# Nanobody designs against ferrous iron transport protein A

The target is ferrous iron transport protein A from Planctomycetales: MSDIENPDQYTLDRLPVGATARVRAVQGDDAIAIRLLEMGILEGESIELVGAAPLGDPLEFRVQGYHLSLRKTEARRVVVEPDA

The starting binder is a nanobody, numbered sequentially along its chain: QVQLVESGGGLVQPGGSLRLSCAASGSIYSDNTMGWYRQAPGKQRELVAHIDSGGSTDYADSVKGRFTISRDNAKNTVYLQMNSLKPEDTAVYYCNEYADPFADDPDGVSIKLVSWGQGTQVTVSS

In silico complex, binder last:
């Protein structure tokens, strides 16, 4: 019996540095979710983890030609599918 | 969408001084933090100094007392005065900006736009 991979478990904060993924959903309807959507973190968009601060938080991402700094708590709101 | 262009790098002897400049252009936000990072070959990029829009500064321990960050908001330029340079200061120095695109409608969320310059080489060698 194999576990079916659950997309909700693979969130943006878990990407390795240098990895890319495709956004599947932004979870929630609060201020964090709204701002993530306003910054172009939308279903189908490609996003890359470009780096992390020395303590591992916040994280820096590239999306739509922009770089964004997100805390891990904000990045956990973004469900992704890693790219090949 | 801010463009950052660094200048002022070069080769200098130990004990010498350099002044780096970083000019910002394009979509400039008034609520931003600008700074300098550096990356030596084979090492991770590290913070050197940053300065917020109100003029508050912070420095890496390794540069305190030797480096001074300042900004000229009229010119949208940040400077790094580097004195008493040591061989371990050798690195590519990158200017960056963290901007709060929601400063006019704050809600406690910490999402920032991040921009980086292309870097300027500083080499401290006899």
């Amino acid at each position: 019996m194999s576990d079916i991979e659950n997309p909700d478990q693979y969130t943006l904060d878990r990407l390795p540095v240098g990895a890319t993924a495709r956004v599947r959903a932004v979870q929630g309807d609060d201020a964090i979710a709204i701002r993530l959507l306003e910054m172009g973190i939308l279903e189908g968009e490609s996003i890359e983890l470009v780096g992390a601060a020395p303590l591992g938080d916040p994280l820096e991402f590239r999306v739509q030609g922009y770089h964004l700094s997100l805390r891990k708590t904000e990045a956990r709101r973004v469900v992704v599918e890693p790219d090949a | 969408q801010v463009q950052l262009v660094e200048s002022g790098g070069g080769l200098v002897q130990p004990g010498g001084s350099l002044r780096l400049s970083c000019a910002a252009s394009g979509s400039i936000y008034s609520d931003n933090t600008m700074g300098w990072y550096r990356q030596a070959p084979g090492k991770q990029r590290e913070l050197v100094a940053h300065i917020d829009s109100g003029g508050s500064t912070d420095y890496a321990d390794s540069v305190k007392g030797r480096f001074t960050i300042s900004r000229d908001n009229a010119k949208n330029t940040v400077y790094l005065q580097m004195n008493s340079l040591k061989p371990e200061d050798t690195a590519v120095y990158y200017c960056n900006e963290y901007a709060d695109p929601f400063a006019d409608d704050p809600d406690g969320v910490s999402i920032k736009l991040v921009s980086w310059g292309q870097g300027t080489q500083v080499t401290v060698s006899s």

All structures and binding outcomes described here are computed predictions, not measurements.

1. The first design carries Phe102Ile/Ser110Gly/Ile111Val/Leu113Gly, all in the binder's CDR3 loop. On the target, Phe102 touches Arg35, Glu38 and Met39; Ser110 hydrogen-bonds to Arg71 and Glu74; Ile111 meets Arg35, Leu36 and Leu70; and Leu113 rests against Met39 and Tyr66. The variant is predicted to bind far less strongly than the starting design, which is kept. No reliable bound arrangement emerges. All four side chains shrink, probably costing hydrophobic contact, but their effects cannot be separated.

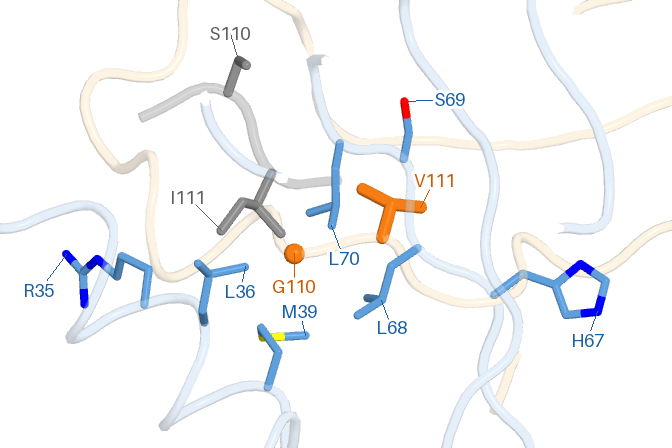
Ile111Val and Ser110Gly, overlaid on the earlier pose near target Arg35, Leu36 and Leu70, with old side chains gray, new ones orange and target residues blue. Dashes in these pictures mark polar contacts in a single prediction; only those that persist from model to model count as bonds in the text.

2. Ile111Lys changes only the binder residue lying against target Arg35, Leu36 and Leu70. The predicted affinity trails far behind that of the best design so far, and the mutation is dropped. The binder's placement becomes uncertain. Lysine would put a positive charge beside two leucines and an arginine, so this spot probably needs a nonpolar side chain.

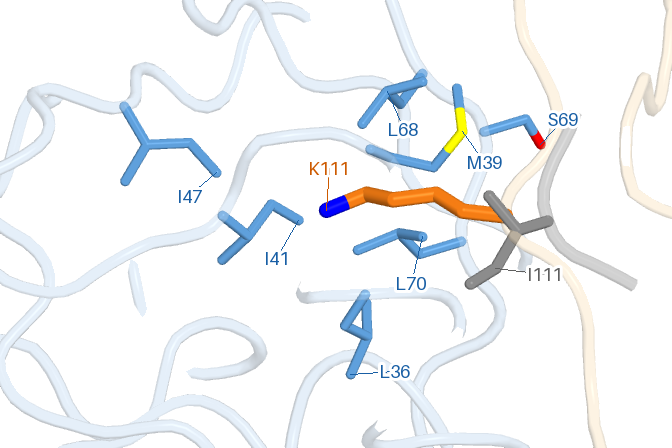
Ile111Lys, overlaid on the earlier pose near target Leu36, Met39, Leu68 and Leu70.

3. Next comes Tyr98Asn/Asp107Leu/Ile111Met/Lys112Arg. Binder Tyr98 touches target Ser69, to which Lys112 makes a backbone hydrogen bond. Asp107 forms a salt bridge with target Arg35, and Ile111 sits by the two leucines. The computed binding is much looser than for the best design so far, so none is kept. Without a trustworthy pose, the lost salt bridge, lost ring and more flexible methionine are all possible causes.

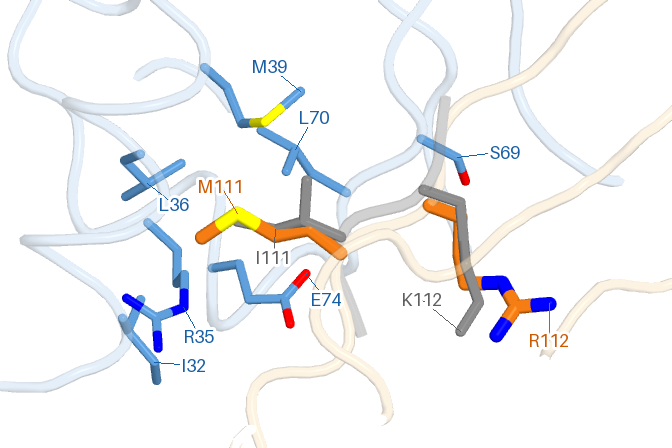
Ile111Met and Lys112Arg, with target Arg35, Leu36, Ser69 and Leu70.

4. Asp105Thr/Ser110Pro replaces two polar anchors: binder Asp105 pairs with target Arg35, and Ser110 bonds to target Arg71 and Glu74. This variant is expected to bind far more weakly than the best design so far and is discarded. Its position on the target is unresolved. Proline lacks a backbone NH and constrains the chain, which could disrupt the bond to Glu74, though the threonine may contribute too.

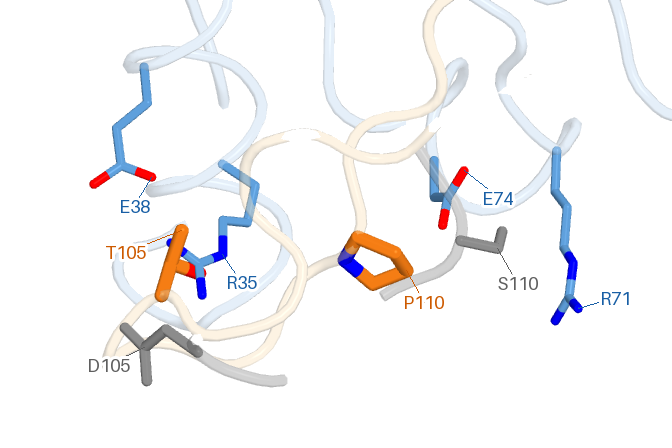
Ser110Pro and Asp105Thr, overlaid on the earlier pose near target Arg35, Arg71 and Glu74.

5. Asp100Asn/Asp105Arg/Gly108Glu/Ser110Asp alters the same two anchors, plus two binder positions with no steady target contact. Its predicted affinity exceeds that of the starting design, making it the best design so far. Asp110 forms a salt bridge with target Arg71 and retains the backbone bond to Glu74. Arg105 pairs with target Glu38, although it lies near the like charge of Arg35. Glu108 only grazes target Glu74, and Asn100 makes no lasting contact. The new charge pairs plausibly help, but this design cannot apportion the credit.

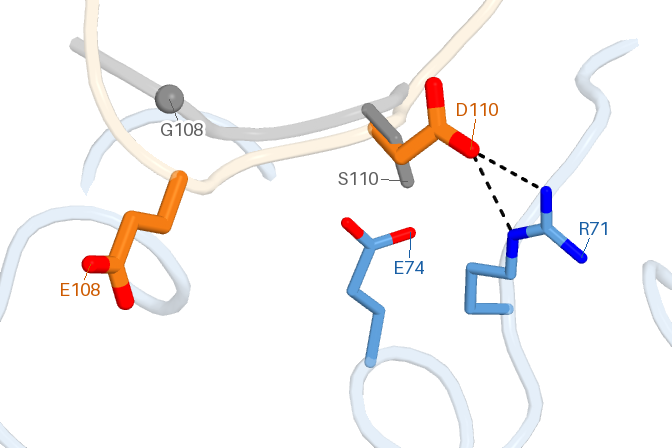
Ser110Asp and Gly108Glu, with target Arg71 and Glu74.

6. Phe102Leu removes the binder ring that now lies against target Arg35 and Met39. The modelled binding is looser than for the best design so far, so phenylalanine stays. Leu102 touches target Arg35 and Glu38 but not Met39, while binder Ile111 leaves target Leu70 and picks up Met39 and Glu74. A flat aromatic ring probably covers the arginine and methionine better than leucine can.

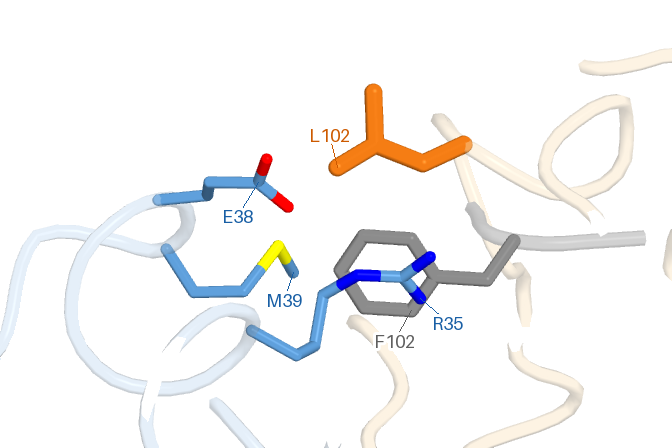
Phe102Leu, with target Arg35, Glu38 and Met39.

7. In Arg105Asp/Val109Ile/Asp110Glu/Ile111Lys, binder Arg105 and Asp110 start out paired with target Glu38 and Arg71. Val109 touches target Ala31, Ile32 and Arg35, and Ile111 meets Arg35, Leu36 and Leu70. The variant is predicted to bind far less strongly than the best design so far and is set aside. No dependable complex is found. Ile111Lys was very damaging alone in design 2, so it may suffice to explain this, leaving the other mutations unjudged.

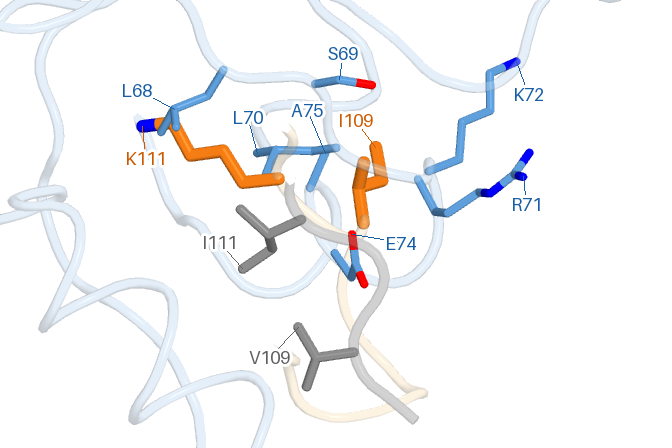
Val109Ile and Ile111Lys, overlaid on the earlier pose near target Leu70, Arg71 and Glu74.

8. Val114Arg changes a binder residue that contacts Glu60, His67, Leu68 and Ser69 in the target's strands and shares a backbone hydrogen bond with His67. The computed affinity falls far below that of the best design so far, and valine is retained. The model cannot settle on a pose. Although Glu60 offers an opposite charge, a compact, beta-branched residue probably suits this strand pairing better than a long, flexible one.

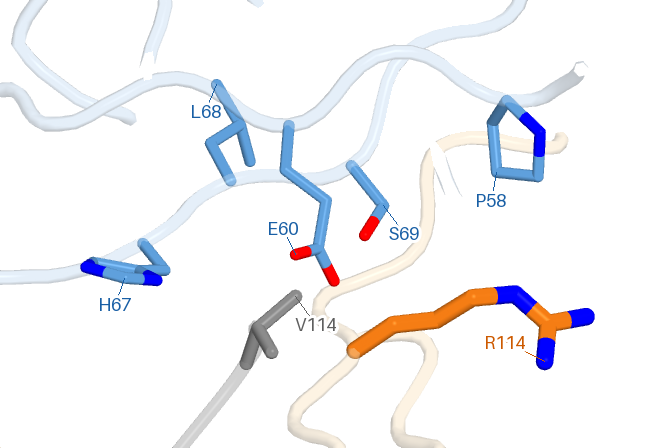
Val114Arg, with target Glu60, His67, Leu68 and Ser69.

9. Phe102Leu/Val109Ile/Ile111Pro/Leu113Arg alters four hydrophobic binder residues. Phe102 and Val109 lie along the target helix bearing Arg35, Ile111 reaches target Leu36 and Leu70, and Leu113 touches target Met39, Tyr66 and Leu68. Binding is expected to be much looser than for the best design so far, and nothing is carried forward. The docking is uncertain. Beyond the known cost of Leu102, proline could distort the backbone, and arginine would bring charge into a nonpolar patch.

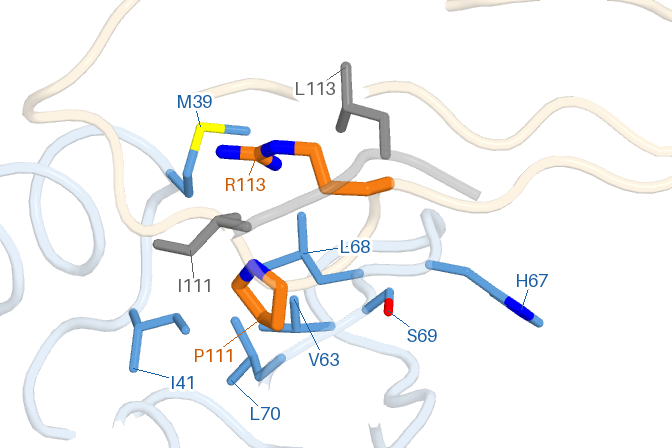
Ile111Pro and Leu113Arg, overlaid on the earlier pose near target Met39, Leu68 and Leu70.

10. Pro101Asp/Ile111Ala changes the binder proline touching target Met39 and the isoleucine beside target Leu36 and Leu70. The pair is predicted to bind far more weakly than the best design so far and is dropped. No credible pose is available to inspect. Alanine may leave a cavity, while aspartate may loosen the loop and sit poorly beside methionine; either could be responsible.

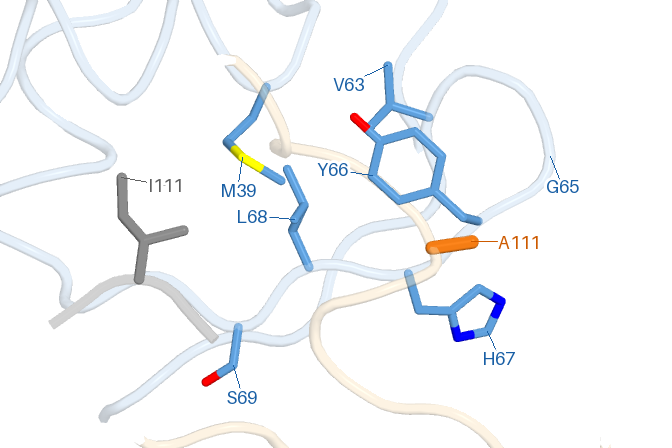
Ile111Ala, overlaid on the earlier pose near target Met39, Leu68 and Ser69.

11. Leu113Ile moves a branch in the binder side chain that touches target Met39, Tyr66 and Leu68. The predicted affinity surpasses that of the best design so far, and this design takes its place. Ile113 keeps Met39 and Tyr66 but loses Leu68, so the contacts do not explain the gain. Beta-branching may favor an extended backbone between binder Lys112 and Val114, both of which hydrogen-bond to the target's strand.

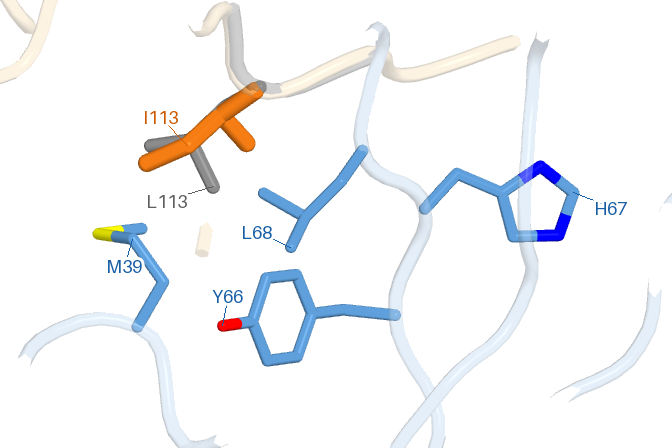
Leu113Ile, with target Met39, Tyr66 and Leu68.

12. Phe102Tyr/Asp110Tyr/Ile113Thr/Val114Tyr follows. On the target, Phe102 covers Arg35 and Met39, Asp110 pairs with Arg71, Ile113 touches Met39 and Tyr66, and Val114 lies against the strands. The modelled binding is far looser than for the best design so far, which stands. The binder has no well-defined placement. A lost salt bridge, a more polar residue at 113 and extra bulk at 114 could each matter.

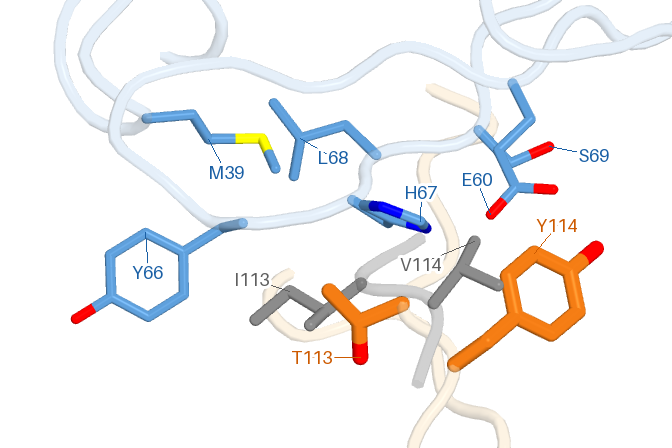
Val114Tyr and Ile113Thr, with target Met39, Glu60, Tyr66 and His67.

13. Arg105Asp restores the original residue where binder Arg105 pairs with target Glu38 and leans against Arg35. The variant is predicted to bind less strongly than the best design so far and is not adopted. Asp105 forms a salt bridge with Arg35 instead, and binder Val109 loses target Ile32. Exchanging one charge pair for another apparently does not make up for the lost packing in this loop.

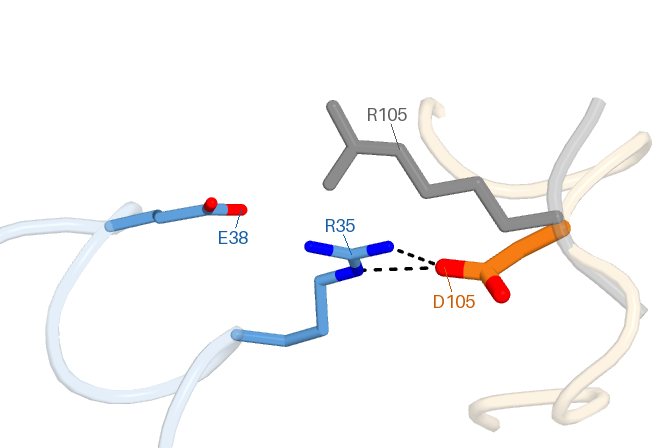
Arg105Asp, with target Arg35 and Glu38.

14. Ala103Pro/Arg105Asp repeats that exchange and also mutates binder Ala103, which has no steady target contact. The computed affinity exceeds that of the best design so far, and both mutations are carried forward. Asp105 again pairs with target Arg35. Binder Val109 loses target Ile32, and Asp107 loses both Ala31 and its salt bridge to Arg35. Only the proline distinguishes this from design 13, so it accounts for the improvement over that variant. It makes no lasting target contact either and may instead stiffen the loop in a suitable shape.

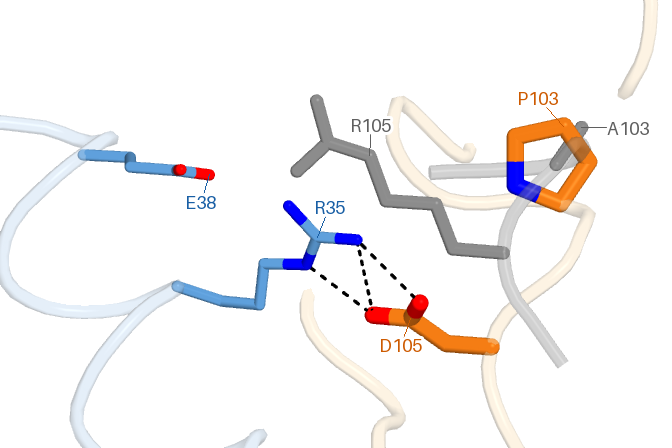
Arg105Asp and Ala103Pro, with target Arg35 and Glu38.

15. Ile111Leu keeps the size and nonpolar character of the binder residue touching target Arg35, Leu36 and Leu70. Binding is expected to be looser than for the best design so far, so isoleucine remains. Leu111 gains target Met39, Leu68 and a backbone bond to Glu74, but gives up Leu36, and binder Val114 loses Leu68. Shape seems to matter here: isoleucine may reach Leu36 without displacing its neighbors.

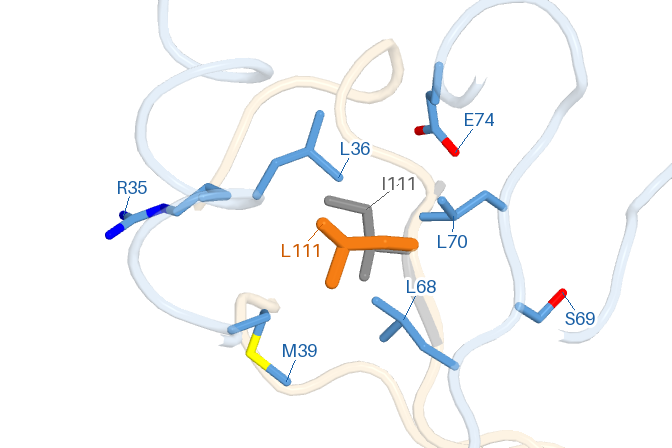
Ile111Leu, with target Arg35, Leu36, Met39, Leu68 and Leu70.

16. Val109Asp puts a charge on a binder position that now touches only target Ala31. The variant is predicted to bind more weakly than the best design so far and is discarded. Asp109 touches target Ile32 and forms a salt bridge with Arg35, but also approaches the negative Glu74. Binder Ile111 loses target Arg35, and Val114 loses Leu68. Repulsion and the cost of partly burying a charge probably outweigh the new bridge.

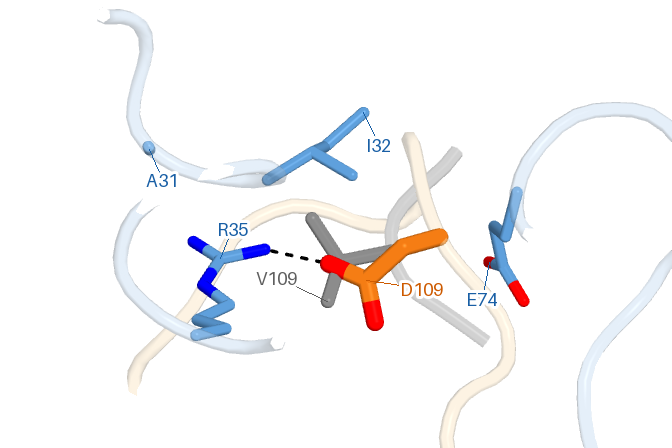
Val109Asp, with target Ala31, Ile32, Arg35 and Glu74.

17. Phe102Leu/Asp110Ala removes the binder ring over target Arg35 and Met39 and the carboxylate paired with target Arg71. The predicted affinity lags far behind that of the best design so far, and neither mutation is kept. No convincing bound geometry appears. Phe102Leu alone cost less in design 6, suggesting that losing the salt bridge adds to the damage, although the backgrounds differ.

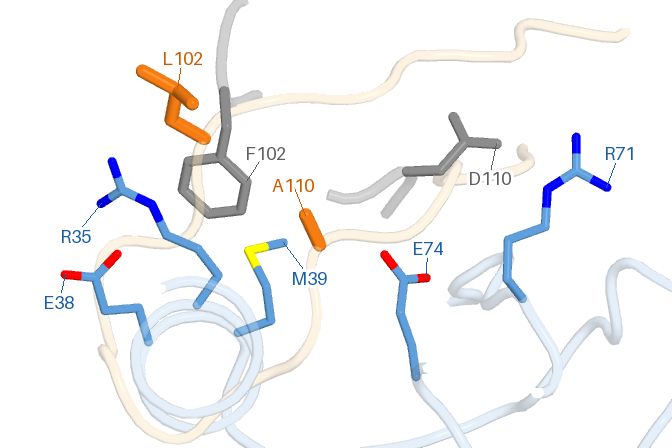
Asp110Ala and Phe102Leu, overlaid on the earlier pose near target Arg35, Met39 and Arg71.

18. Asp110Glu lengthens the binder side chain paired with target Arg71, at the position that also makes a backbone bond to target Glu74. The modelled binding is about on par with the best design so far, which keeps its aspartate. Glu110 preserves both interactions, suggesting that charge matters more here than exact length.

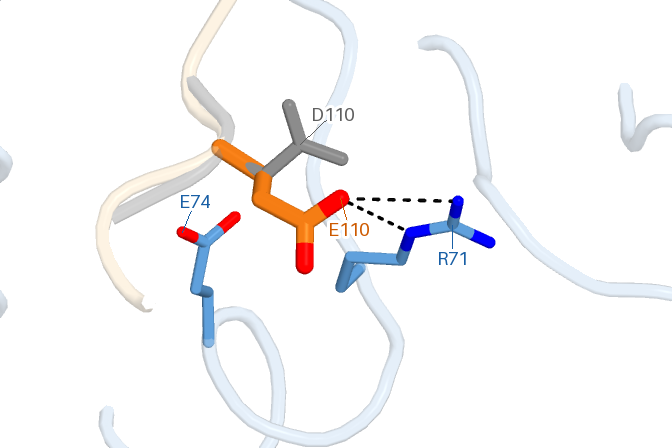
Asp110Glu, with target Arg71 and Glu74.

The best design overall is design 14, which is predicted to bind far more strongly than the start and has a confidently modelled interface. It carries Asp100Asn/Ala103Pro/Gly108Glu/Ser110Asp/Leu113Ile, with position 105 back at aspartate.

Its sequence is: QVQLVESGGGLVQPGGSLRLSCAASGSIYSDNTMGWYRQAPGKQRELVAHIDSGGSTDYADSVKGRFTISRDNAKNTVYLQMNSLKPEDTAVYYCNEYANPFPDDPDEVDIKIVSWGQGTQVTVSS

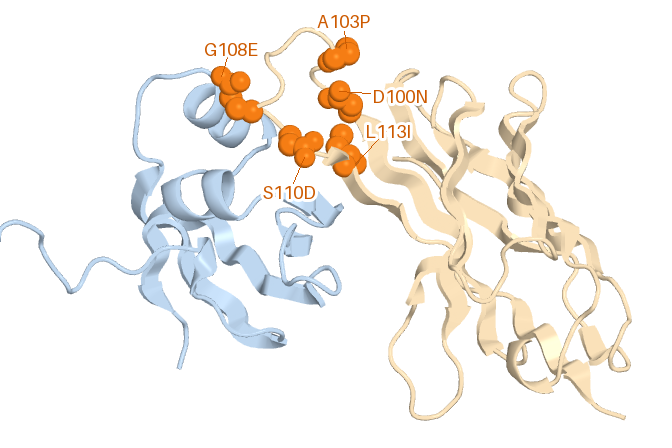
The whole final complex, with the target pale blue, the binder pale orange and side chains that differ from the start as orange spheres.

The predictions favor a CDR3 that pairs its backbone with target His67 and Ser69, through binder Val114 and Lys112, while covering the neighboring hydrophobic surface. Beta-branched nonpolar residues do best there: Ile111 against target Leu36 and Leu70, Ile113 against Met39 and Tyr66, and Val114 against the strands. Binder Phe102 is preferred to leucine over target Arg35 and Met39. Binder Tyr98, Pro101 and framework Trp116 also contact target Ser69, Met39 and Glu60, respectively, but none is tested alone.

Around this core, the predictions favor aspartate or glutamate at binder position 110, facing target Arg71, and Asp105 facing target Arg35 when Pro103 accompanies it. They disfavor lysine at 111, arginine at 114 and aspartate at 109, and even leucine at 111 carries a cost. Extra contacts alone are a poor guide, since both Leu113Ile and Ala103Pro improve predicted binding without adding any.